# Reading an antibody interface with a bacterial cold-shock protein

The only histidine in the target, a bacterial cold-shock protein, lies on a strand at the binding site, just ahead of a short helix and the loop that follows it. The binder is an antibody Fv, numbered sequentially along each chain. Every structure and binding effect here is predicted by computation, not measured.

Target sequence: MITGTVKFFNADKGYGFITPESGGGDAFVHISAVERAGMSTLNKDQRVSYEMETDRRGKTSAVNLQAA

Starting antibody: VH: QVQLVQSGAEVKKPGASVKVSCKASGYTSTFRLFHWVRQAPGQGLEWMGYINLNDGDTKYNEKFKGKATMTSDTSASTAYMELSSLRSDDTAVYYCARLSPSAIAFAYWGQGTTVTVSS VL: DIVMTQSPSTLSASVGDRVTITCKASQSIDEFLAWYQQKPGKAPKLLISDADTLQSGVPSRFSGSGSGTEFTLTISSLQPDDFATYFCQQSFTATKTFGQGTKLEIK

Predicted structure:
């Protein structure tokens, strides 16, 4: 599990980014991961834990979101 | 396993209001978003919005703002939708539905509540 | 809102036919598209999620394809149980939208 802070999330566009506490590049998050976690949205500066997953198209995104 | 049971059919006059309920059973503690979907007679499906039972957060389709008010009772795993100032064109079947965590699609549907608005 | 447009609106076919229903999105929705079957007086039933993922208990004659803006539902050999109305639905954003439906009728 990685811990990060939500940089922004736009539910109407369906995505946002999470800045990892450990540094490195921002993590892309799609609303599907938010909905899978039983949440409706993410808020700027919200602290979350997550894992990174690469799909069959080579796109890497945050999954398995939890409140941190 | 997961079941959504809705309140019974309602017949209302124009100008009245109605409150439809949707109760979840089974593995309800993991499914917190209740969506509402409308289907007028002979028509397609229209997404109306959702309520998150965890915190009461709602999102409405703009078309139904001012018409629909969504509330919940988290301890009862029950969502409610109130329709106000009913008109004949509010006659429809109103479904509650929930996303599957694995599918991100409406895998769970209530049986529907028929609301008929007639003079 | 993302507009979902289905074609055709009505499709007449015979048992054994191969049928294809198309759904177009007004913007890219990646693979976040579901297909539903609805019979009169019943709630919709989820057939396919994520454009091409067949749901448990759905016959293998149903398949989905597409990504981005164009998607298809195919029934490879139509059975009597398949005469129903079919809806696509995007789940790309928080606002969910459905196509207007395709009624599949006996020829």
């Amino acid at each position: 599990m990685i811990t990060g802070t939500v940089k922004f999330f736009n539910a109407d566009k369906g995505y946002g980014f999470i800045t990892p506490e450990s540094g490195g590049g921002d993590a892309f998050v799609h609303i599907s991961a938010v909905e899978r976690a039983g949440m409706s949205t993410l808020n700027k500066d919200q602290r979350v834990s997550y894992e990174m997953e690469t799909d069959r198209r080579g796109k890497t995104s945050a999954v398995n979101l939890q409140a941190a | 396993q997961v079941q959504l049971v809705q309140s019974g059919a309602e017949v209302k006059k124009p100008g009245a209001s109605v409150k439809v309920s949707c109760k979840a059973s089974g593995y309800t503690s993991t499914f917190r978003l209740f969506h509402w979907v409308r289907q007028a007679p002979g028509q397609g499906l229209e997404w109306m919005g959702y309520i998150n039972l965890n915190d009461g957060d709602t999102k409405y389709n703009e078309k139904f703002k001012g018409k629909a008010t969504m509330t919940s009772d988290t301890s009862a795993s029950t969502a409610y939708m109130e329709l106000s100032s009913l008109r004949s064109d509010d006659t429809a079947v109103y479904y509650c539905a929930r996303l599957s965590p694995s599918a991100i699609a409406f895998a769970y549907w209530g049986q529907g509540t028929t609301v008929t608005v007639s003079s | 809102d993302i507009v979902m447009t289905q074609s055709p609106s009505t499709l007449s076919a015979s048992v054994g036919d191969r049928v294809t229903i198309t759904c177009k999105a007004s913007q890219s929705i990646d693979e976040f598209l579901a297909w539903y079957q609805q019979k009169p007086g019943k709630a919709p039933k989820l057939l396919i999620s994520d454009a091409d993922t067949l749901q448990s208990g759905v016959p293998s004659r149903f398949s989905g394809s597409g990504s981005g803006t164009e998607f298809t539902l195919t029934i490879s050999s139509l059975q009597p149980d398949d005469f129903a109305t079919y809806f696509c639905q995007q789940s790309f954003t928080a606002t969910k939208t459905f196509g207007q439906g395709t009624k599949l009728e006996i020829k």

At the outset, the light chain meets target H30 and loop residues A11 to K13. Both chains reach the helix at target E35, and the heavy chain contacts target S40. Each mutant is compared with the baseline, the best design so far.

## 1. Heavy-chain S102Q + light-chain S91D

What follows from replacing serines in CDR-H3 and CDR-L3?

Prediction: The pair is computed to be unfavorable. In the baseline, heavy-chain S102 grazes target R36, and light-chain S91 grazes target H30 and I31. The mutant cannot be placed reliably, so its contacts offer no explanation.

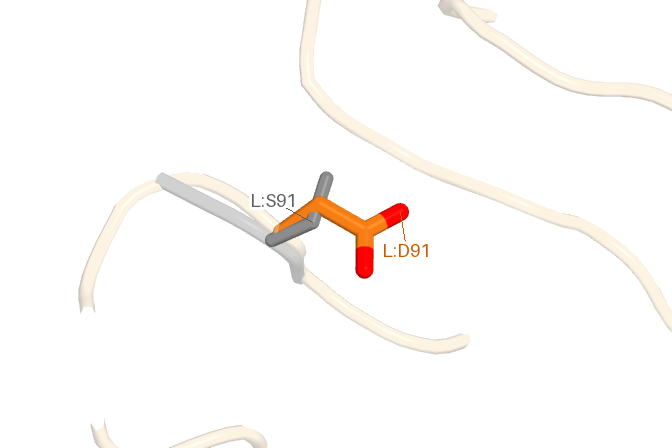
Light-chain S91D, with the old side chain gray and the new one orange; target residues, blue in close-ups, are too distant to appear here. Here and below, any dashes link polar atoms that lie close in one sampled model; a bond that most other predictions lack is treated as absent in the text.

## 2. Heavy-chain N54Y

How does an aromatic ring fare at this CDR-H2 position?

Prediction: Binding is expected to stay about the same, and the baseline stands. The asparagine only brushes target G38, and tyrosine finds no lasting partner. Elsewhere, light-chain D52 loses its salt bridge to target R56, while light-chain E31 escapes the like charge of target D55, changes that may offset each other.

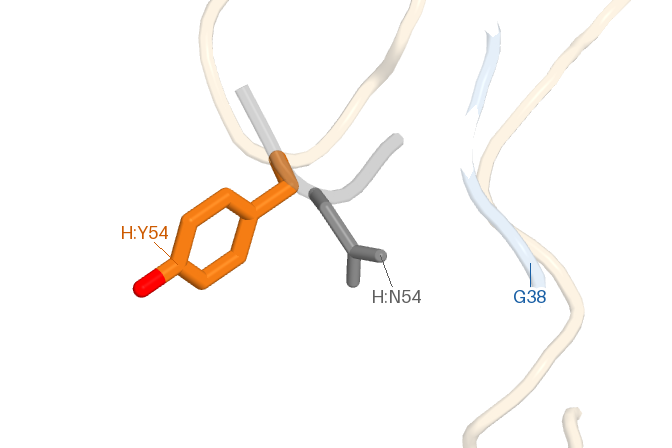
Heavy-chain N54Y beside target G38.

## 3. Heavy-chain R32P

What does proline do in place of this CDR-H1 arginine?

Prediction: The mutation is computed to be neutral and is not kept. Arginine has no consistent contact, whereas proline rests against target G38, apparently adding too little to matter.

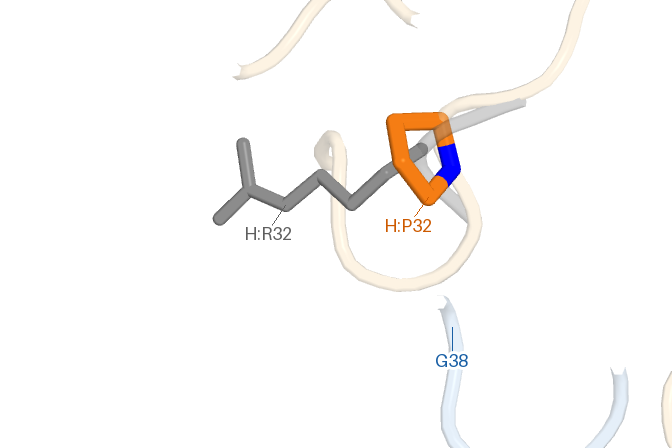
Heavy-chain R32P near target G38.

## 4. Heavy-chain R32S + light-chain K96R

What about serine at that position, together with arginine in CDR-L3?

Prediction: Modelled binding is essentially unchanged, so the baseline stays. Heavy-chain S32 hydrogen-bonds to the backbone of target G38, and light-chain R96 preserves lysine's salt bridge to target E35. Heavy-chain L33 also gains contact with that glutamate, but the additions bring no clear benefit.

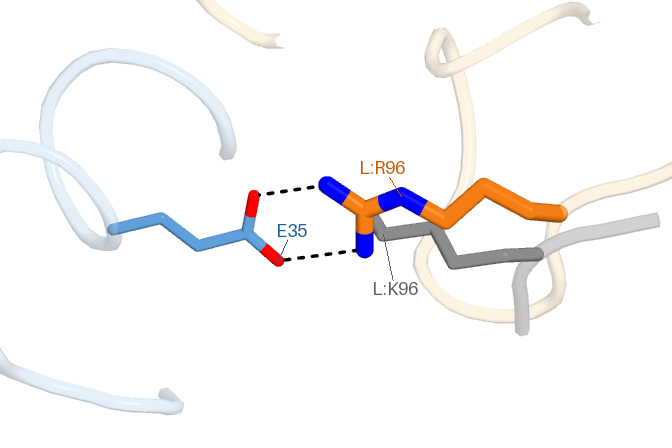
Light-chain K96R with target E35.

## 5. Light-chain D52I

Does exchanging a CDR-L2 acid for a hydrophobic residue matter?

Prediction: The mutant is expected to bind about as well as the baseline and is set aside. Aspartate's salt bridge to target R56 disappears, and isoleucine makes no steady contact. The bridge seems dispensable here, perhaps because water competes for both charges.

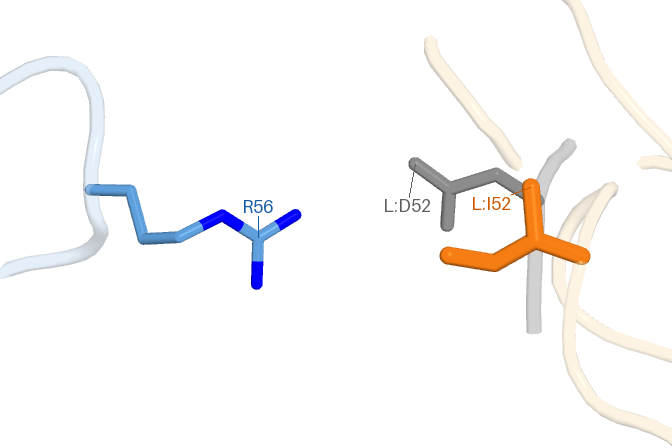
Light-chain D52I with target R56.

## 6. Light-chain A94M

What happens when this CDR-L3 alanine becomes methionine?

Prediction: The mutation is predicted to diminish binding sharply. Alanine sits against target A11, with their backbones hydrogen-bonded. No dependable pose emerges for the mutant, but such a close approach plausibly leaves no room for a long side chain.

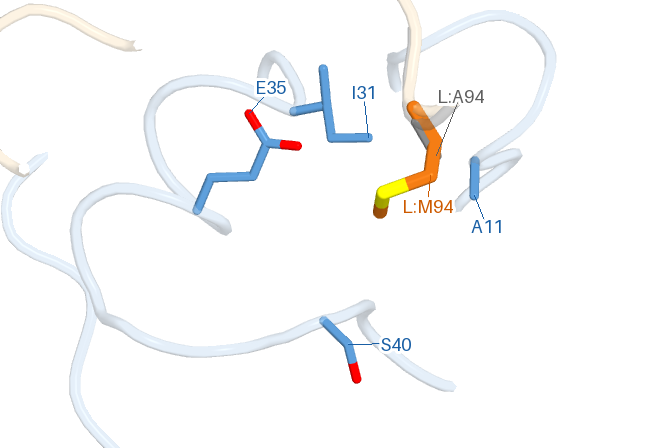
Light-chain A94M amid target A11, I31, E35 and S40.

## 7. Light-chain F32H + K96R

How does histidine in CDR-L1 combine with arginine in CDR-L3?

Prediction: The pair is predicted to boost binding and becomes the baseline. Light-chain F32 lies against target H30 and S32; histidine gives up the serine contact but both touches and hydrogen-bonds to target H30, as its polar ring allows. Light-chain R96 keeps the bridge to target E35.

Heavy-chain S102 gains a backbone hydrogen bond to target R36, while heavy-chain L99 leaves target E35. The neutral fourth mutant also carries K96R, which hints at a role for histidine, but neither mutation is tested alone.

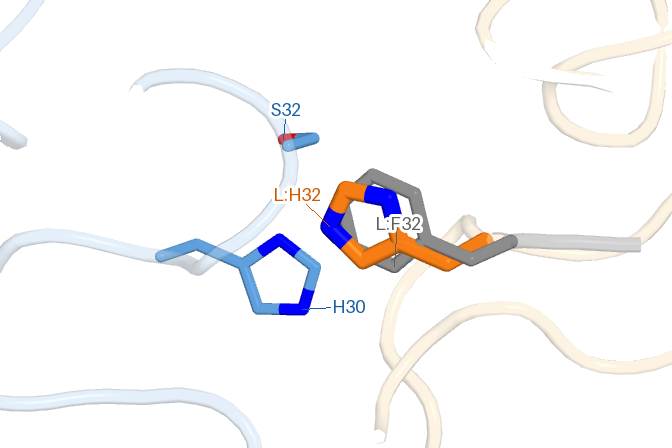
Light-chain F32H beside target H30 and S32.

## 8. Light-chain H32S

What if the new histidine gives way to a smaller polar residue?

Prediction: This mutant is expected to be a much weaker binder. Histidine offers target H30 a ring surface as well as a hydrogen bond. Serine is probably too short to do the same, although the mutant's placement is too uncertain to show this.

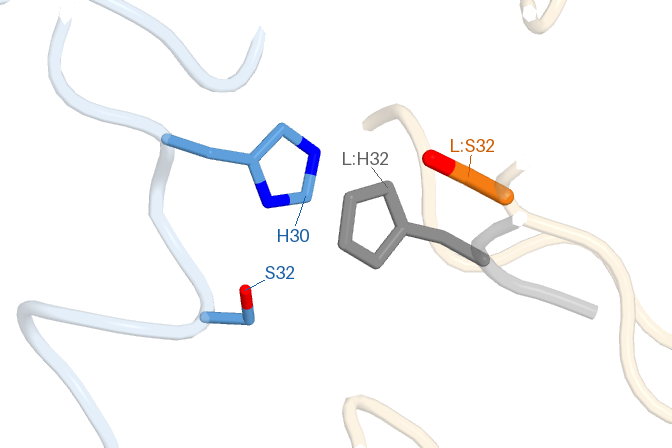
Light-chain H32S beside target H30 and S32.

## 9. Light-chain A94G + R96K

How does CDR-L3 respond to glycine and a return to lysine?

Prediction: The combination is computed to be strongly unfavorable. Glycine retains the backbone hydrogen bond to target A11 but loses alanine's packing, and lysine still pairs with target E35. The missing methyl, a looser backbone or the loss of arginine's broader charged group could each contribute.

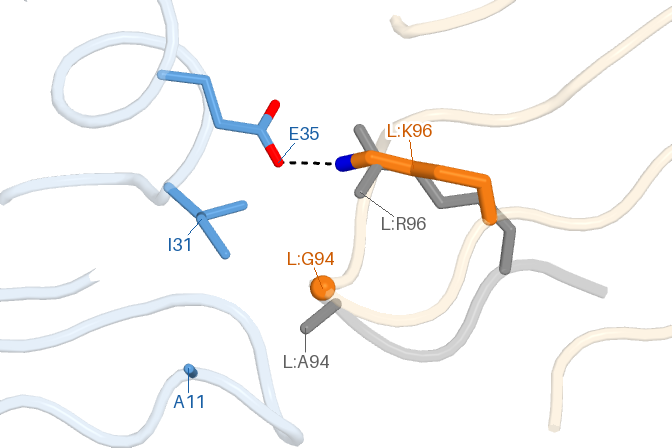
Light-chain A94G + R96K with target A11, I31 and E35.

## 10. Heavy-chain Y50F + light-chain F92I

What comes of altering aromatic residues in CDR-H2 and CDR-L3?

Prediction: A far weaker binder is expected. In the baseline, heavy-chain Y50 leans on target S40, while light-chain F92 meets target H30 through packing and a backbone hydrogen bond. The mutations remove a hydroxyl and a ring, respectively. With both changed and no trustworthy pose, the cause remains open.

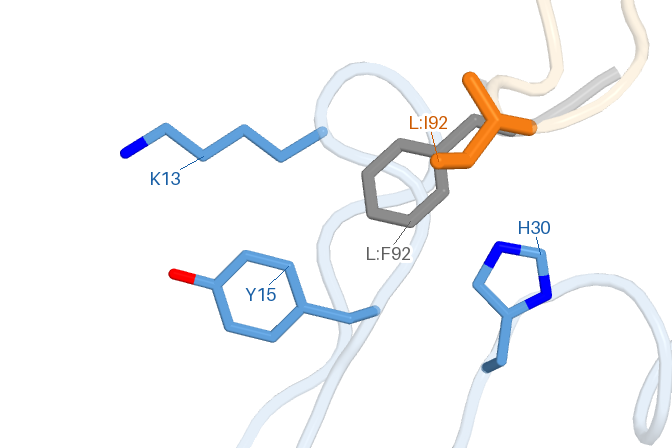
Light-chain F92I near target K13, Y15 and H30.

## 11. Light-chain F92H

How does histidine compare with phenylalanine at this CDR-L3 position?

Prediction: It is predicted to diminish binding. The backbone hydrogen bond to target H30 survives, but the packing goes, as does the bond from heavy-chain S102 to target R36. New contacts of heavy-chain L99 with target E35 and light-chain E31 with target R57 do not compensate. The position seems to prefer a larger, nonpolar ring.

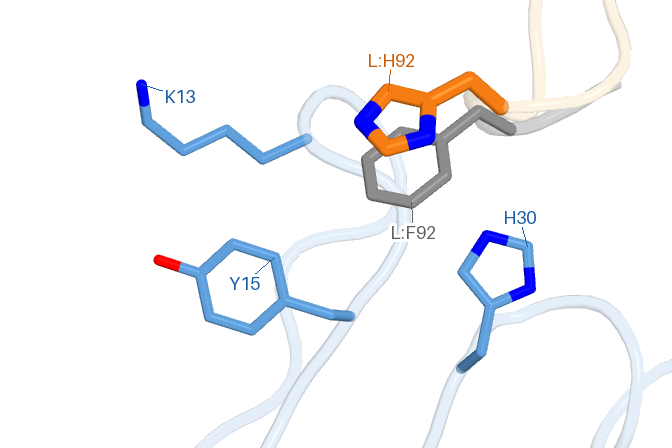
Light-chain F92H near target K13, Y15 and H30.

## 12. Heavy-chain L33F

What is the effect of turning this CDR-H1 leucine into phenylalanine?

Prediction: The mutation is computed to be highly favorable and joins the baseline. Leucine scarcely reaches target S40, whereas phenylalanine spreads across target E35, G38, M39 and S40. Heavy-chain F31 now meets target R36, and heavy-chain N52 hydrogen-bonds to target S40 and the backbone of target G38. The broad ring probably fills space where the helix runs into the loop, seating its neighbors more closely.

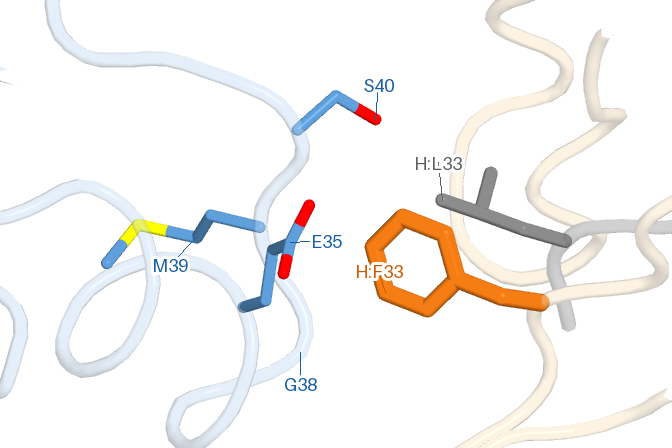
Heavy-chain L33F with target E35, G38, M39 and S40.

## 13. Heavy-chain D55E

Does lengthening a CDR-H2 acid make a difference?

Prediction: The mutant is expected to be a stronger binder and is carried forward. Aspartate only skims target S40. Glutamate lies against target M39 and hydrogen-bonds to the backbone and side chain of target S40, suggesting that the extra reach matters.

Farther off, light-chain E31 forms a salt bridge with target K59. Target R57 gains a backbone hydrogen bond with light-chain D50 and a salt bridge with light-chain D52.

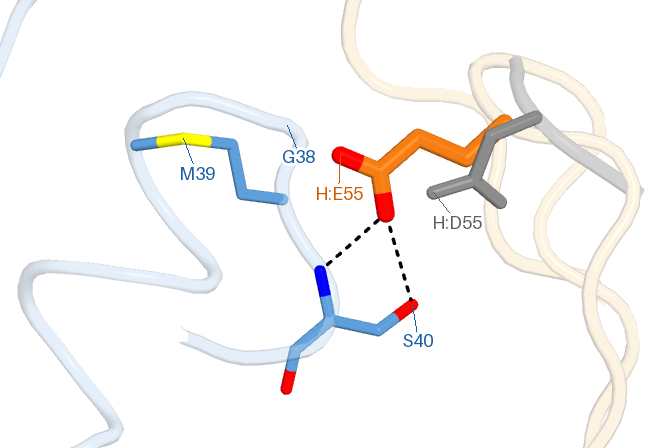
Heavy-chain D55E alongside target G38, M39 and S40.

## 14. Heavy-chain D57P

How does proline fare a little farther along CDR-H2?

Prediction: The change is computed to be unfavorable. Aspartate hydrogen-bonds to target S40, whereas proline, lacking a polar side chain, hardly reaches it. Light-chain E31 and D50 also lose their links to target K59 and R57. The missing bonds or an altered loop shape may be responsible.

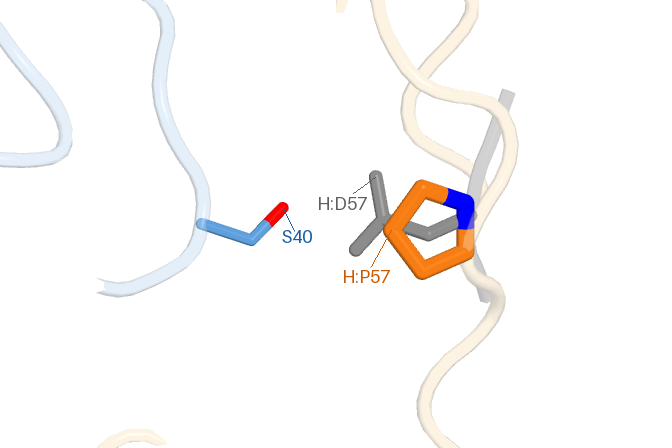
Heavy-chain D57P beside target S40.

## 15. Heavy-chain S102G + light-chain S91G

What happens when both serines become glycine?

Prediction: Together they are predicted to diminish binding. Heavy-chain G102 keeps the backbone hydrogen bond to target R36, and light-chain G91 still brushes target H30, though no longer I31. Heavy-chain I104 parts from target R36, and the light-chain E31 and D50 links to target K59 and R57 lapse. Added flexibility may unsettle the loops, but neither glycine can be singled out.

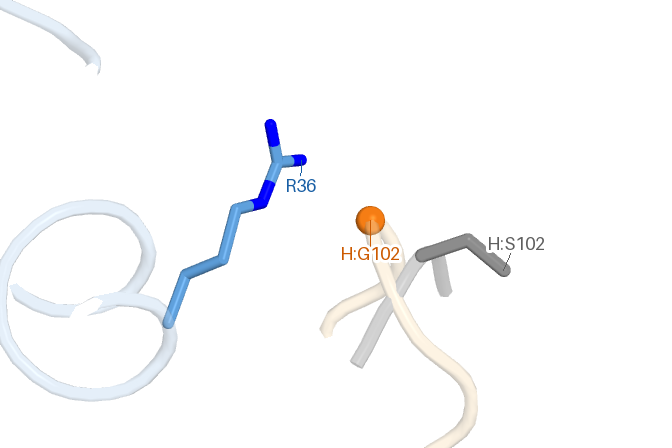
Heavy-chain S102G near target R36.

## 16. Heavy-chain F33Y + light-chain R96S

What results from tyrosine in CDR-H1 with serine in CDR-L3?

Prediction: The pair is computed to be very unfavorable. In the baseline, heavy-chain F33 covers target E35, G38 and S40, and light-chain R96 pairs with the same glutamate. Serine cannot form that salt bridge, but the mutant has no reliable pose, and this pair alone cannot apportion the loss.

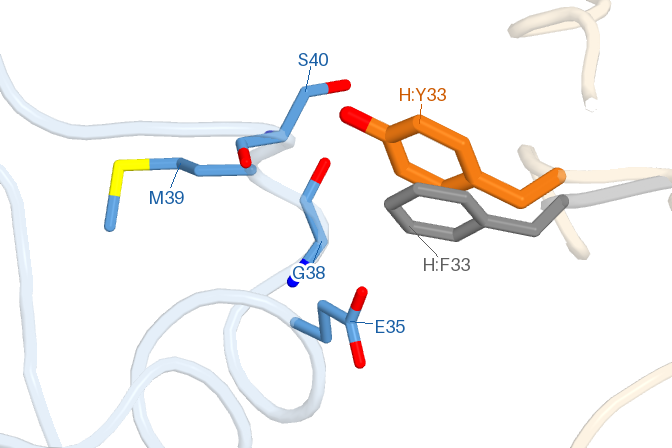
Heavy-chain F33Y, overlaid on the earlier design's pose, with target E35, G38, M39 and S40.

## 17. Heavy-chain F33Y

What does that tyrosine do by itself?

Prediction: It is predicted to diminish binding greatly, even with light-chain R96 present. Tyrosine contacts target E35, M39 and S40 and hydrogen-bonds to the backbone of the latter two, while light-chain D50 gains a salt bridge to target R36.

However, target G38 loses both the ring contact and its bond to heavy-chain N52, and light-chain E31 and D50 release target K59 and R57. Accommodating the hydroxyl may shift the ring at a cost that the new bonds cannot repay.

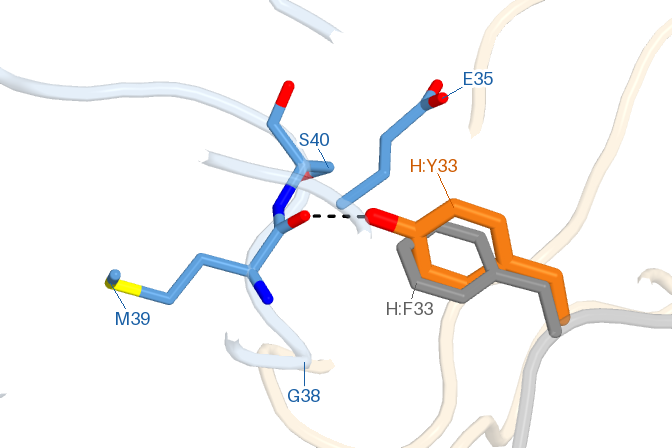
Heavy-chain F33Y with target E35, G38, M39 and S40.

## 18. Heavy-chain I104V + light-chain H32Y

How does a shorter CDR-H3 side chain combine with a larger CDR-L1 ring?

Prediction: The mutant is expected to be a weaker binder. Heavy-chain I104 spans target S32 and R36, but valine reaches only the serine. Light-chain Y32 contacts target H30 as histidine does, while the light-chain E31 and D50 links to target K59 and R57 disappear. Reduced helix packing is a plausible cause, though tyrosine may contribute.

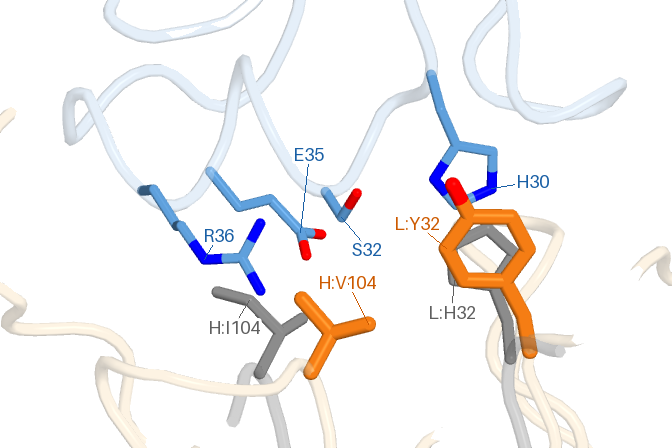
Heavy-chain I104V + light-chain H32Y with target H30, S32, E35 and R36.

## What this target wants from a binder

The best design is mutant 13, carrying heavy-chain L33F + D55E and light-chain F32H + K96R. It is expected to be a far stronger binder than the starting antibody, and its interface is modelled with confidence.

Final antibody: VH: QVQLVQSGAEVKKPGASVKVSCKASGYTSTFRFFHWVRQAPGQGLEWMGYINLNEGDTKYNEKFKGKATMTSDTSASTAYMELSSLRSDDTAVYYCARLSPSAIAFAYWGQGTTVTVSS VL: DIVMTQSPSTLSASVGDRVTITCKASQSIDEHLAWYQQKPGKAPKLLISDADTLQSGVPSRFSGSGSGTEFTLTISSLQPDDFATYFCQQSFTATRTFGQGTKLEIK

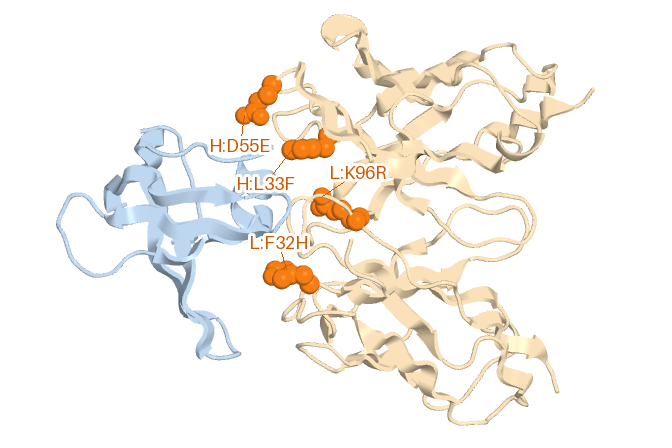
The whole final complex, with the target pale blue, the binder pale orange and side chains that differ from the start as orange spheres.

Along target E35 to S40, the predictions favor a nonpolar ring with polar neighbors. Phenylalanine at heavy-chain 33 far outperforms both leucine and tyrosine. Around it, heavy-chain Y50, N52, N54, E55 and D57 hydrogen-bond to the target loop, with the longer acid preferred at position 55.

At target H30, they favor rings at light-chain 32 and 92, here histidine and phenylalanine. Light-chain H32 retains its packing but not its hydrogen bond in the final model, so that bond may be secondary. Alanine at light-chain 94 suits the close approach to target A11. On the helix, the favored design keeps positive light-chain R96 at target E35 and hydrophobic heavy-chain I104 against target S32 and R36, though neither position is tested alone.

The predictions argue against a ring hydroxyl at heavy-chain 33, proline at heavy-chain 57, serine at light-chain 32, histidine at light-chain 92 and bulk at light-chain 94. Overall, they appear to favor side chains that fit closely, with added hydrogen bonds helping only when that fit is preserved.